Client: How does a small helical binder grip a surface where exposed hydrophobic side chains lie among charged residues and loop backbone that needs hydrogen bonds? The target is a bacterial histidine phosphatase family protein.

Target sequence: MKTIEHRRHSMRSKPGKHLSQPGITLARRVGEEMGSFDWVVTSTVTRAYETVVAMGFAVNSRSDLLSTMDDSVSAEAEWDSGFAALAGAAKRHGALWSFAQEVASLLKDMAEALPKNGRGLVVSHGGIVEISVTGCLPDLDYDRWGPAAGYCEGVRLSWEAAGWTDAEPIRVPQPDQ

Starting 73-residue minibinder: MTQTDKVSKQLLELQEEHPAESEDDYRVFILLLQLQKELYVKKEGHSNSEWYKELKARYEEFKKEFEEYKAAQ

Computed backbone of the complex, before any changes:
Amino acid sequence: MKTIEHRRHSMRSKPGKHLSQPGITLARRVGEEMGSFDWVVTSTVTRAYETVVAMGFAVNSRSDLLSTMDDSVSAEAEWDSGFAALAGAAKRHGALWSFAQEVASLLKDMAEALPKNGRGLVVSHGGIVEISVTGCLPDLDYDRWGPAAGYCEGVRLSWEAAGWTDAEPIRVPQPDQ
Amino acid sequence: MTQTDKVSKQLLELQEEHPAESEDDYRVFILLLQLQKELYVKKEGHSNSEWYKELKARYEEFKKEFEEYKAAQ
Repeated sequence: MKTIEHRRHSMRSKPGKHLSQPGITLARRVGEEMGSFDWVVTSTVTRAYETVVAMGFAVNSRSDLLSTMDDSVSAEAEWDSGFAALAGAAKRHGALWSFAQEVASLLKDMAEALPKNGRGLVVSHGGIVEISVTGCLPDLDYDRWGPAAGYCEGVRLSWEAAGWTDAEPIRVPQPDQ
Repeated sequence: MTQTDKVSKQLLELQEEHPAESEDDYRVFILLLQLQKELYVKKEGHSNSEWYKELKARYEEFKKEFEEYKAAQ
């Protein structure tokens, strides 16, 4: 069995392009519990890369696909509407679904390239995390998954010889504001 | 090259690509450098790695740059 974790970046500064100091502290704390990964991918956005570095992992590659959603995708659902809403939007098989399939293809290629029992890490952005799992496993009961992924939260996808077999949400205790 | 060395290399490259522009930026990079130094202690004890030496040198240099930045405000 192979697994991929796809997580949202940690808390950011505003204004600015970097993680906040609490965002770095959260990422390091989460990273201490994650074990190790055979392949690590981020978006091209600085805060996603910083999240992985703060977690304590080296980045193997970066992908522009993971960095933003086109206006046509964003028009179909709010990025922070959660797993159930984004899965529902994906079922319309429009631009959001086409994007979900592109991200799913990236994840499939990663899973195929991982060693036996290998583990992959992807760090990107809210919305993209939720859409990615719906592209891989569109028929899961996302009504049971709870809210949108918070900072450093996301999904764990399981892969076996025939493809994706399961996914589950990854939740992280969030620090006080 | 250890995994810890690879992270240090990437942190130093990140700093070069994205110079600090605010007090918060300086504090963020100082914290990242500090956490990376602590990772060497936890995982390797002490290290003669050239990346660990460069990381320590960059940490001290960056703290000095931050003091200069604050003085110029």

Consultant: It has to cover the nonpolar parts while compensating polar groups for the water they lose. Every structure and outcome here comes from computer prediction rather than an assay. Each design is compared with the parent sequence, meaning the best so far.

Client: What does V7M do in the binder's first helix?

Consultant: It ranks far worse. Val7 rests against target Val53, Phe57 and Ala58, while the longer methionine exchanges Val53 for Gly56. Binder Leu11 also loses Val53, and binder Gln10 loses its hydrogen bond to target Tyr49, suggesting that the extra length unsettles the helix's fit.

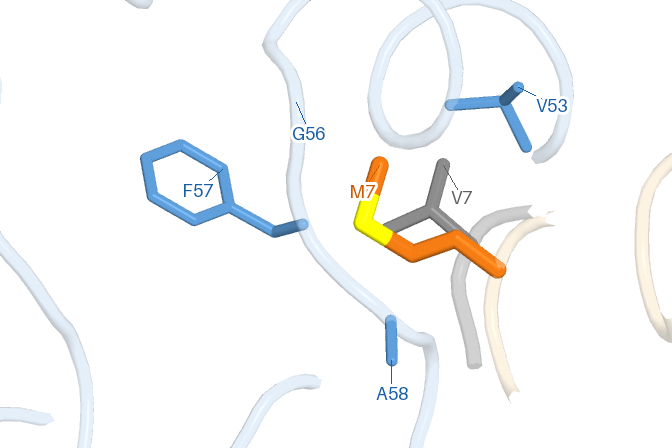
V7M beside target Val53, Gly56, Phe57 and Ala58, with the old side chain gray, the new one orange and target residues blue. Dashes in these pictures mark polar contacts in a single prediction; some don't hold up in repeat predictions, and the text doesn't count them.

Client: And L35E, in the second helix?

Consultant: Predicted affinity falls sharply. Leu35 lies against target Arg28 and makes a backbone hydrogen bond to it. Glutamate forms a salt bridge instead, while binder His18 loses packing against target Lys17 and a hydrogen bond to Thr46. The charge pair apparently cannot repay those losses.

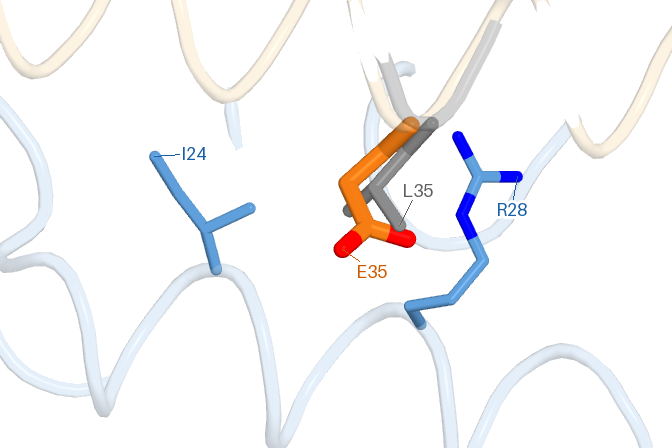
L35E with target Ile24 and Arg28.

Client: What about D25F+L32Y, on that same helix?

Consultant: The pair is predicted to be severely damaging. In the parent sequence, Asp25 contacts target His18, and Leu32 contacts target Ile24 and Ala54. With both aromatic rings, no reliable binding arrangement emerges. Crowding is plausible, but neither mutation can be blamed alone.

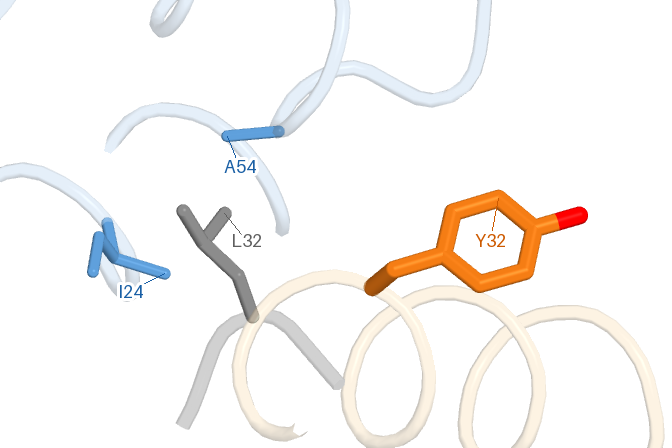
L32Y with target Ile24 and Ala54.

Client: How does L32A fare?

Consultant: It ranks better and becomes the parent sequence. Alanine only grazes target Ile24, and binder Asp25 loses target His18. However, binder Val7 gains contact with target Gly56, Val28 reaches target Gln21, and Gln36 hydrogen-bonds to target Arg28. Less bulk may let the surrounding residues settle more favorably.

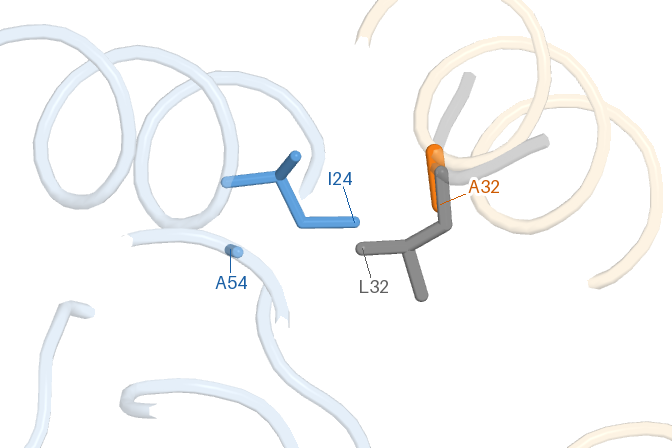
L32A with target Ile24 and Ala54.

Client: What happens with K6W in the first helix?

Consultant: It scores far below the parent sequence. Lys6 scarcely reaches target Ala58, yet tryptophan leaves the binder's placement uncertain. That faint original contact does not explain so large an effect.

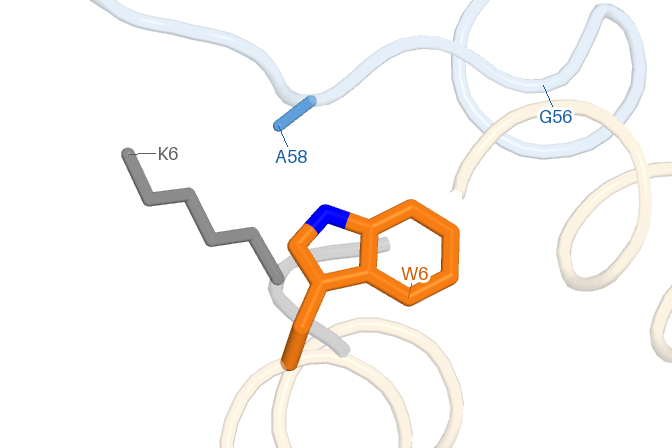
K6W overlaid on the earlier design's pose, near target Gly56 and Ala58.

Client: And Q10V, a turn farther along?

Consultant: It is predicted to impair binding greatly. Gln10 fits against target Tyr49, Ala58 and Val59 and hydrogen-bonds to the Val59 backbone. Valine is shorter and its side chain cannot make that bond, which may be why no dependable complex is predicted.

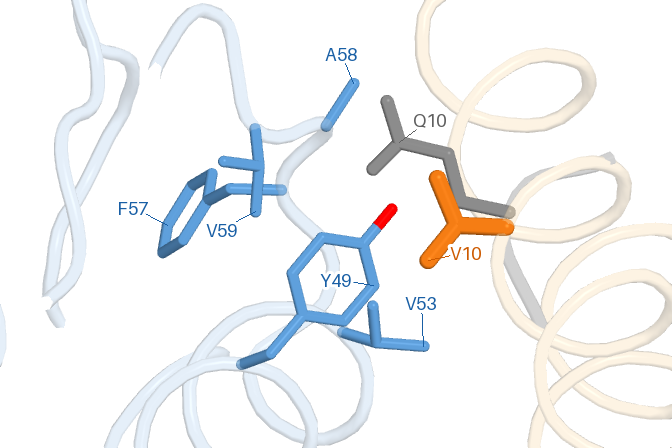
Q10V overlaid on the earlier design's pose, near target Tyr49, Ala58 and Val59.

Client: What about L11N next door?

Consultant: This design ranks far worse. Leu11 covers target Val53, whereas the asparagine variant has no clear docking position. A short polar amide is probably a poor partner for that hydrocarbon surface.

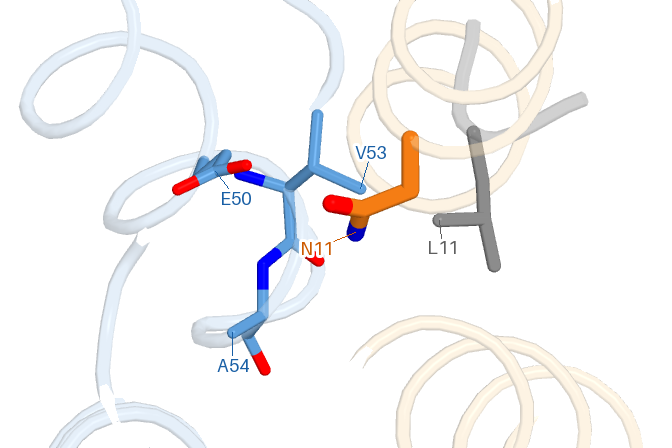
L11N overlaid on the earlier design's pose, near target Glu50, Val53 and Ala54.

Client: What does S49G do in a binder loop?

Consultant: It is predicted to be advantageous and is carried forward with L32A. Neither serine nor glycine touches the target consistently, so contacts do not explain the gain. Glycine might ease the turn between helices.

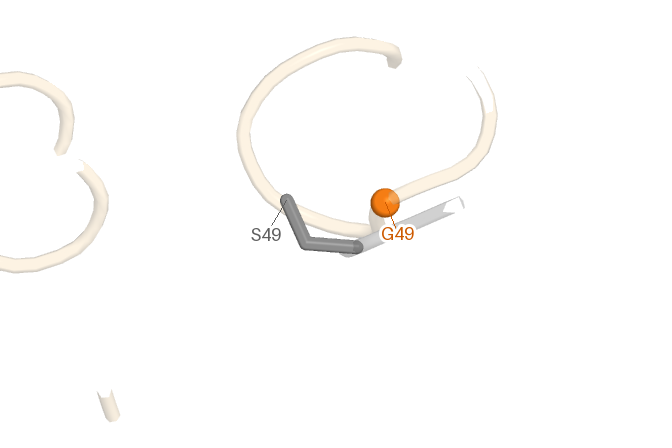
S49G, with no target residue close enough to draw.

Client: How about L11I+R27S, spanning the first two helices?

Consultant: Predicted affinity falls steeply. Leu11 meets target Val53 and Arg27 meets target Gln21 in the parent sequence, but the variant cannot be placed with confidence. Isoleucine branches closer to the backbone and serine lacks arginine's reach, so either or both could be responsible.

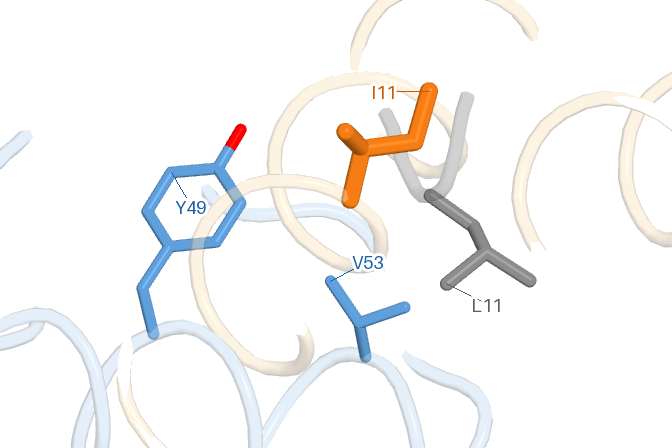
L11I overlaid on the earlier design's pose, near target Tyr49 and Val53.

Client: And V28S+E54K, in the second and third helices?

Consultant: This scores above the parent sequence, and both mutations are kept. Val28 sits against target Leu19, Ser20, Gln21 and Ile24. Serine instead hydrogen-bonds to Gln21 and to the backbones of Leu19 and Gln21. Binder His18 and Pro19 gain backbone hydrogen bonds to target His18, and binder Asp24 gains a hydrogen bond to target Ser13. A small hydroxyl seems well suited to this exposed backbone. Binder position 54 has no stable target contact before or after, but its contribution cannot be separated out.

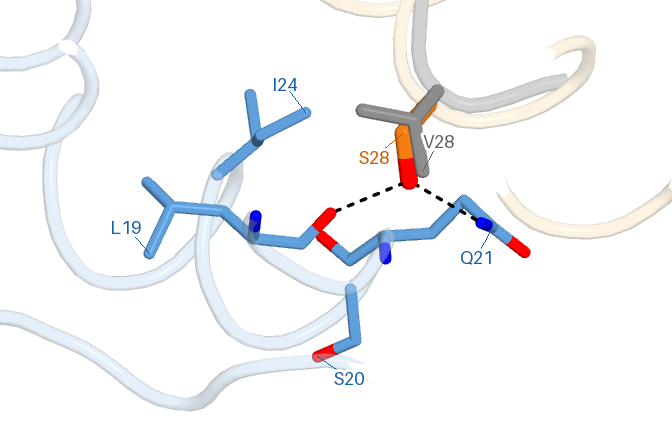
V28S with target Leu19, Ser20, Gln21 and Ile24.

Client: What does A32V do in this background?

Consultant: It is predicted to be tolerated, ranking about the same, so Ala32 stays. Valine turns a glancing touch on target Ile24 into proper packing without evident benefit. Both small side chains appear to fit.

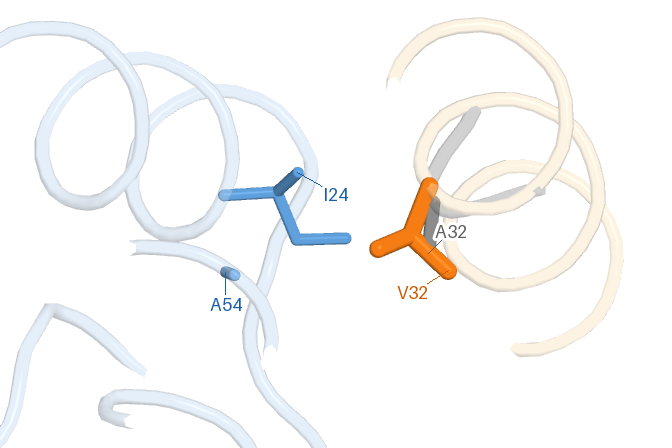
A32V with target Ile24 and Ala54.

Client: And L35Q?

Consultant: Predicted affinity is essentially unchanged, and Leu35 remains. Glutamine lies against target Arg28 as leucine does. Given the glutamate result, neutral packing may matter more here than charge pairing, though the parent sequences differ.

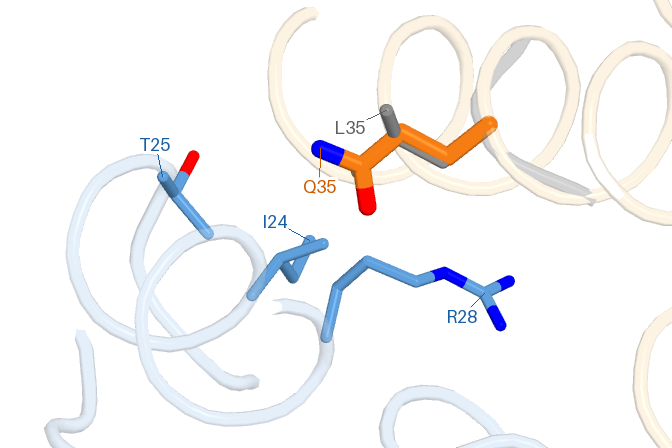
L35Q with target Ile24, Thr25 and Arg28.

Client: What about L11F?

Consultant: It is predicted to be highly damaging. Phenylalanine keeps leucine's contact with target Val53, but binder Val7 and Leu14 both lose theirs, and binder His18 loses its hydrogen bond to target Lys17. The larger ring may hold its neighbors away from the surface.

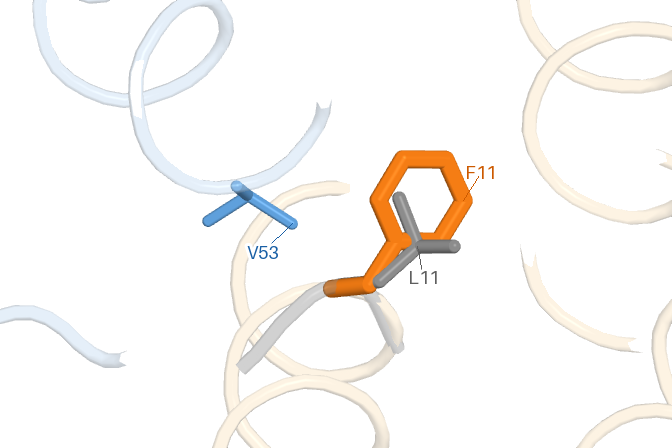
L11F with target Val53.

Client: How does L14E fare in the first helix?

Consultant: It scores about level with the parent sequence and is not kept. Leu14 contacts target Tyr49, Glu50 and Val53. Glutamate retains Tyr49, hydrogen-bonds to target Thr46 and forms a salt bridge with target Arg62. Binder Gln10 gains a hydrogen bond to Tyr49, while binder Asp24 loses its bond to target Ser13. The polar gains seem to balance the losses.

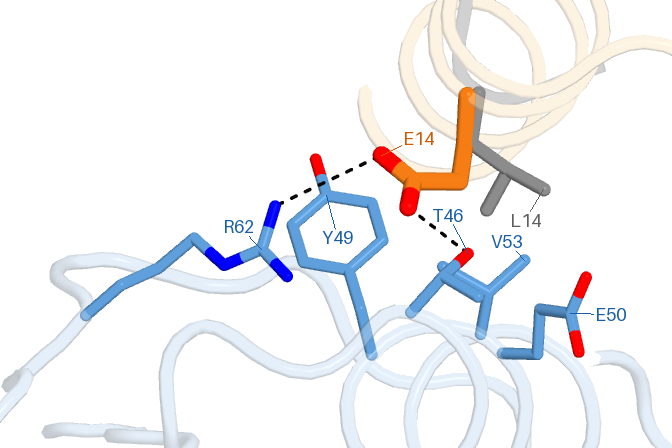
L14E with target Thr46, Tyr49, Glu50, Val53 and Arg62.

Client: And Q10F?

Consultant: It ranks worse, so Gln10 stays. The ring keeps target Tyr49 and Val59 and exchanges Ala58 for Val53, but cannot hydrogen-bond to the Val59 backbone. Binder Leu14 also loses Val53, and binder His18 its bond to target Lys17. Together with Q10V, this suggests that packing alone does not replace glutamine's amide.

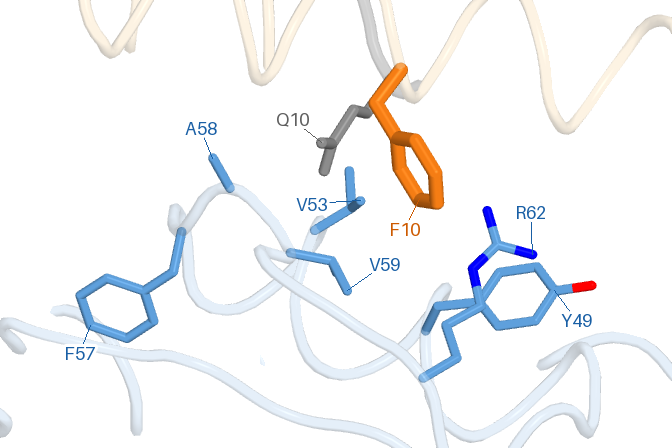
Q10F with target Tyr49, Val53, Ala58 and Val59.

Client: Which design ranks highest overall?

Consultant: V28S+L32A+S49G+E54K, which ranks far better than the start and has a confidently predicted interface.

Its sequence: MTQTDKVSKQLLELQEEHPAESEDDYRSFILALQLQKELYVKKEGHSNGEWYKKLKARYEEFKKEFEEYKAAQ

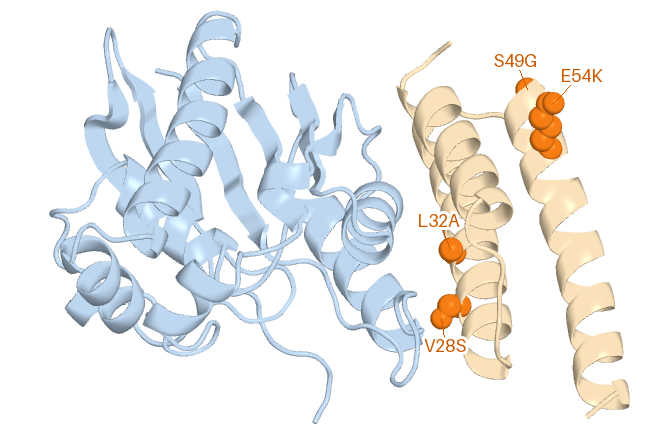
The whole final complex, with the target pale blue, the binder pale orange and side chains that differ from the start as orange spheres.

Client: So what does this target want from a binder?

Consultant: On the first helix, the predictions favor aliphatic Val7 and Leu11 around target Val53, with Gln10 bonding to the target's Val59 backbone. Binder position 14 accepts leucine or glutamate. The following loop, through binder His18 and Pro19, engages target Lys17 and His18.

On the second helix, they favor a small polar residue at 28 facing target Leu19 and Gln21, although serine appears only together with Lys54. Alanine or valine suits position 32 near target Ile24, and neutral leucine or glutamine suits 35 against target Arg28. Away from the interface, glycine is preferred over serine at binder position 49.

They disfavor tryptophan at binder position 6, methionine at 7, valine or phenylalanine at 10, asparagine or phenylalanine at 11, glutamate at 35, and the pairs D25F+L32Y and L11I+R27S. Any added ring or salt bridge needs weighing against the contacts its neighbors lose.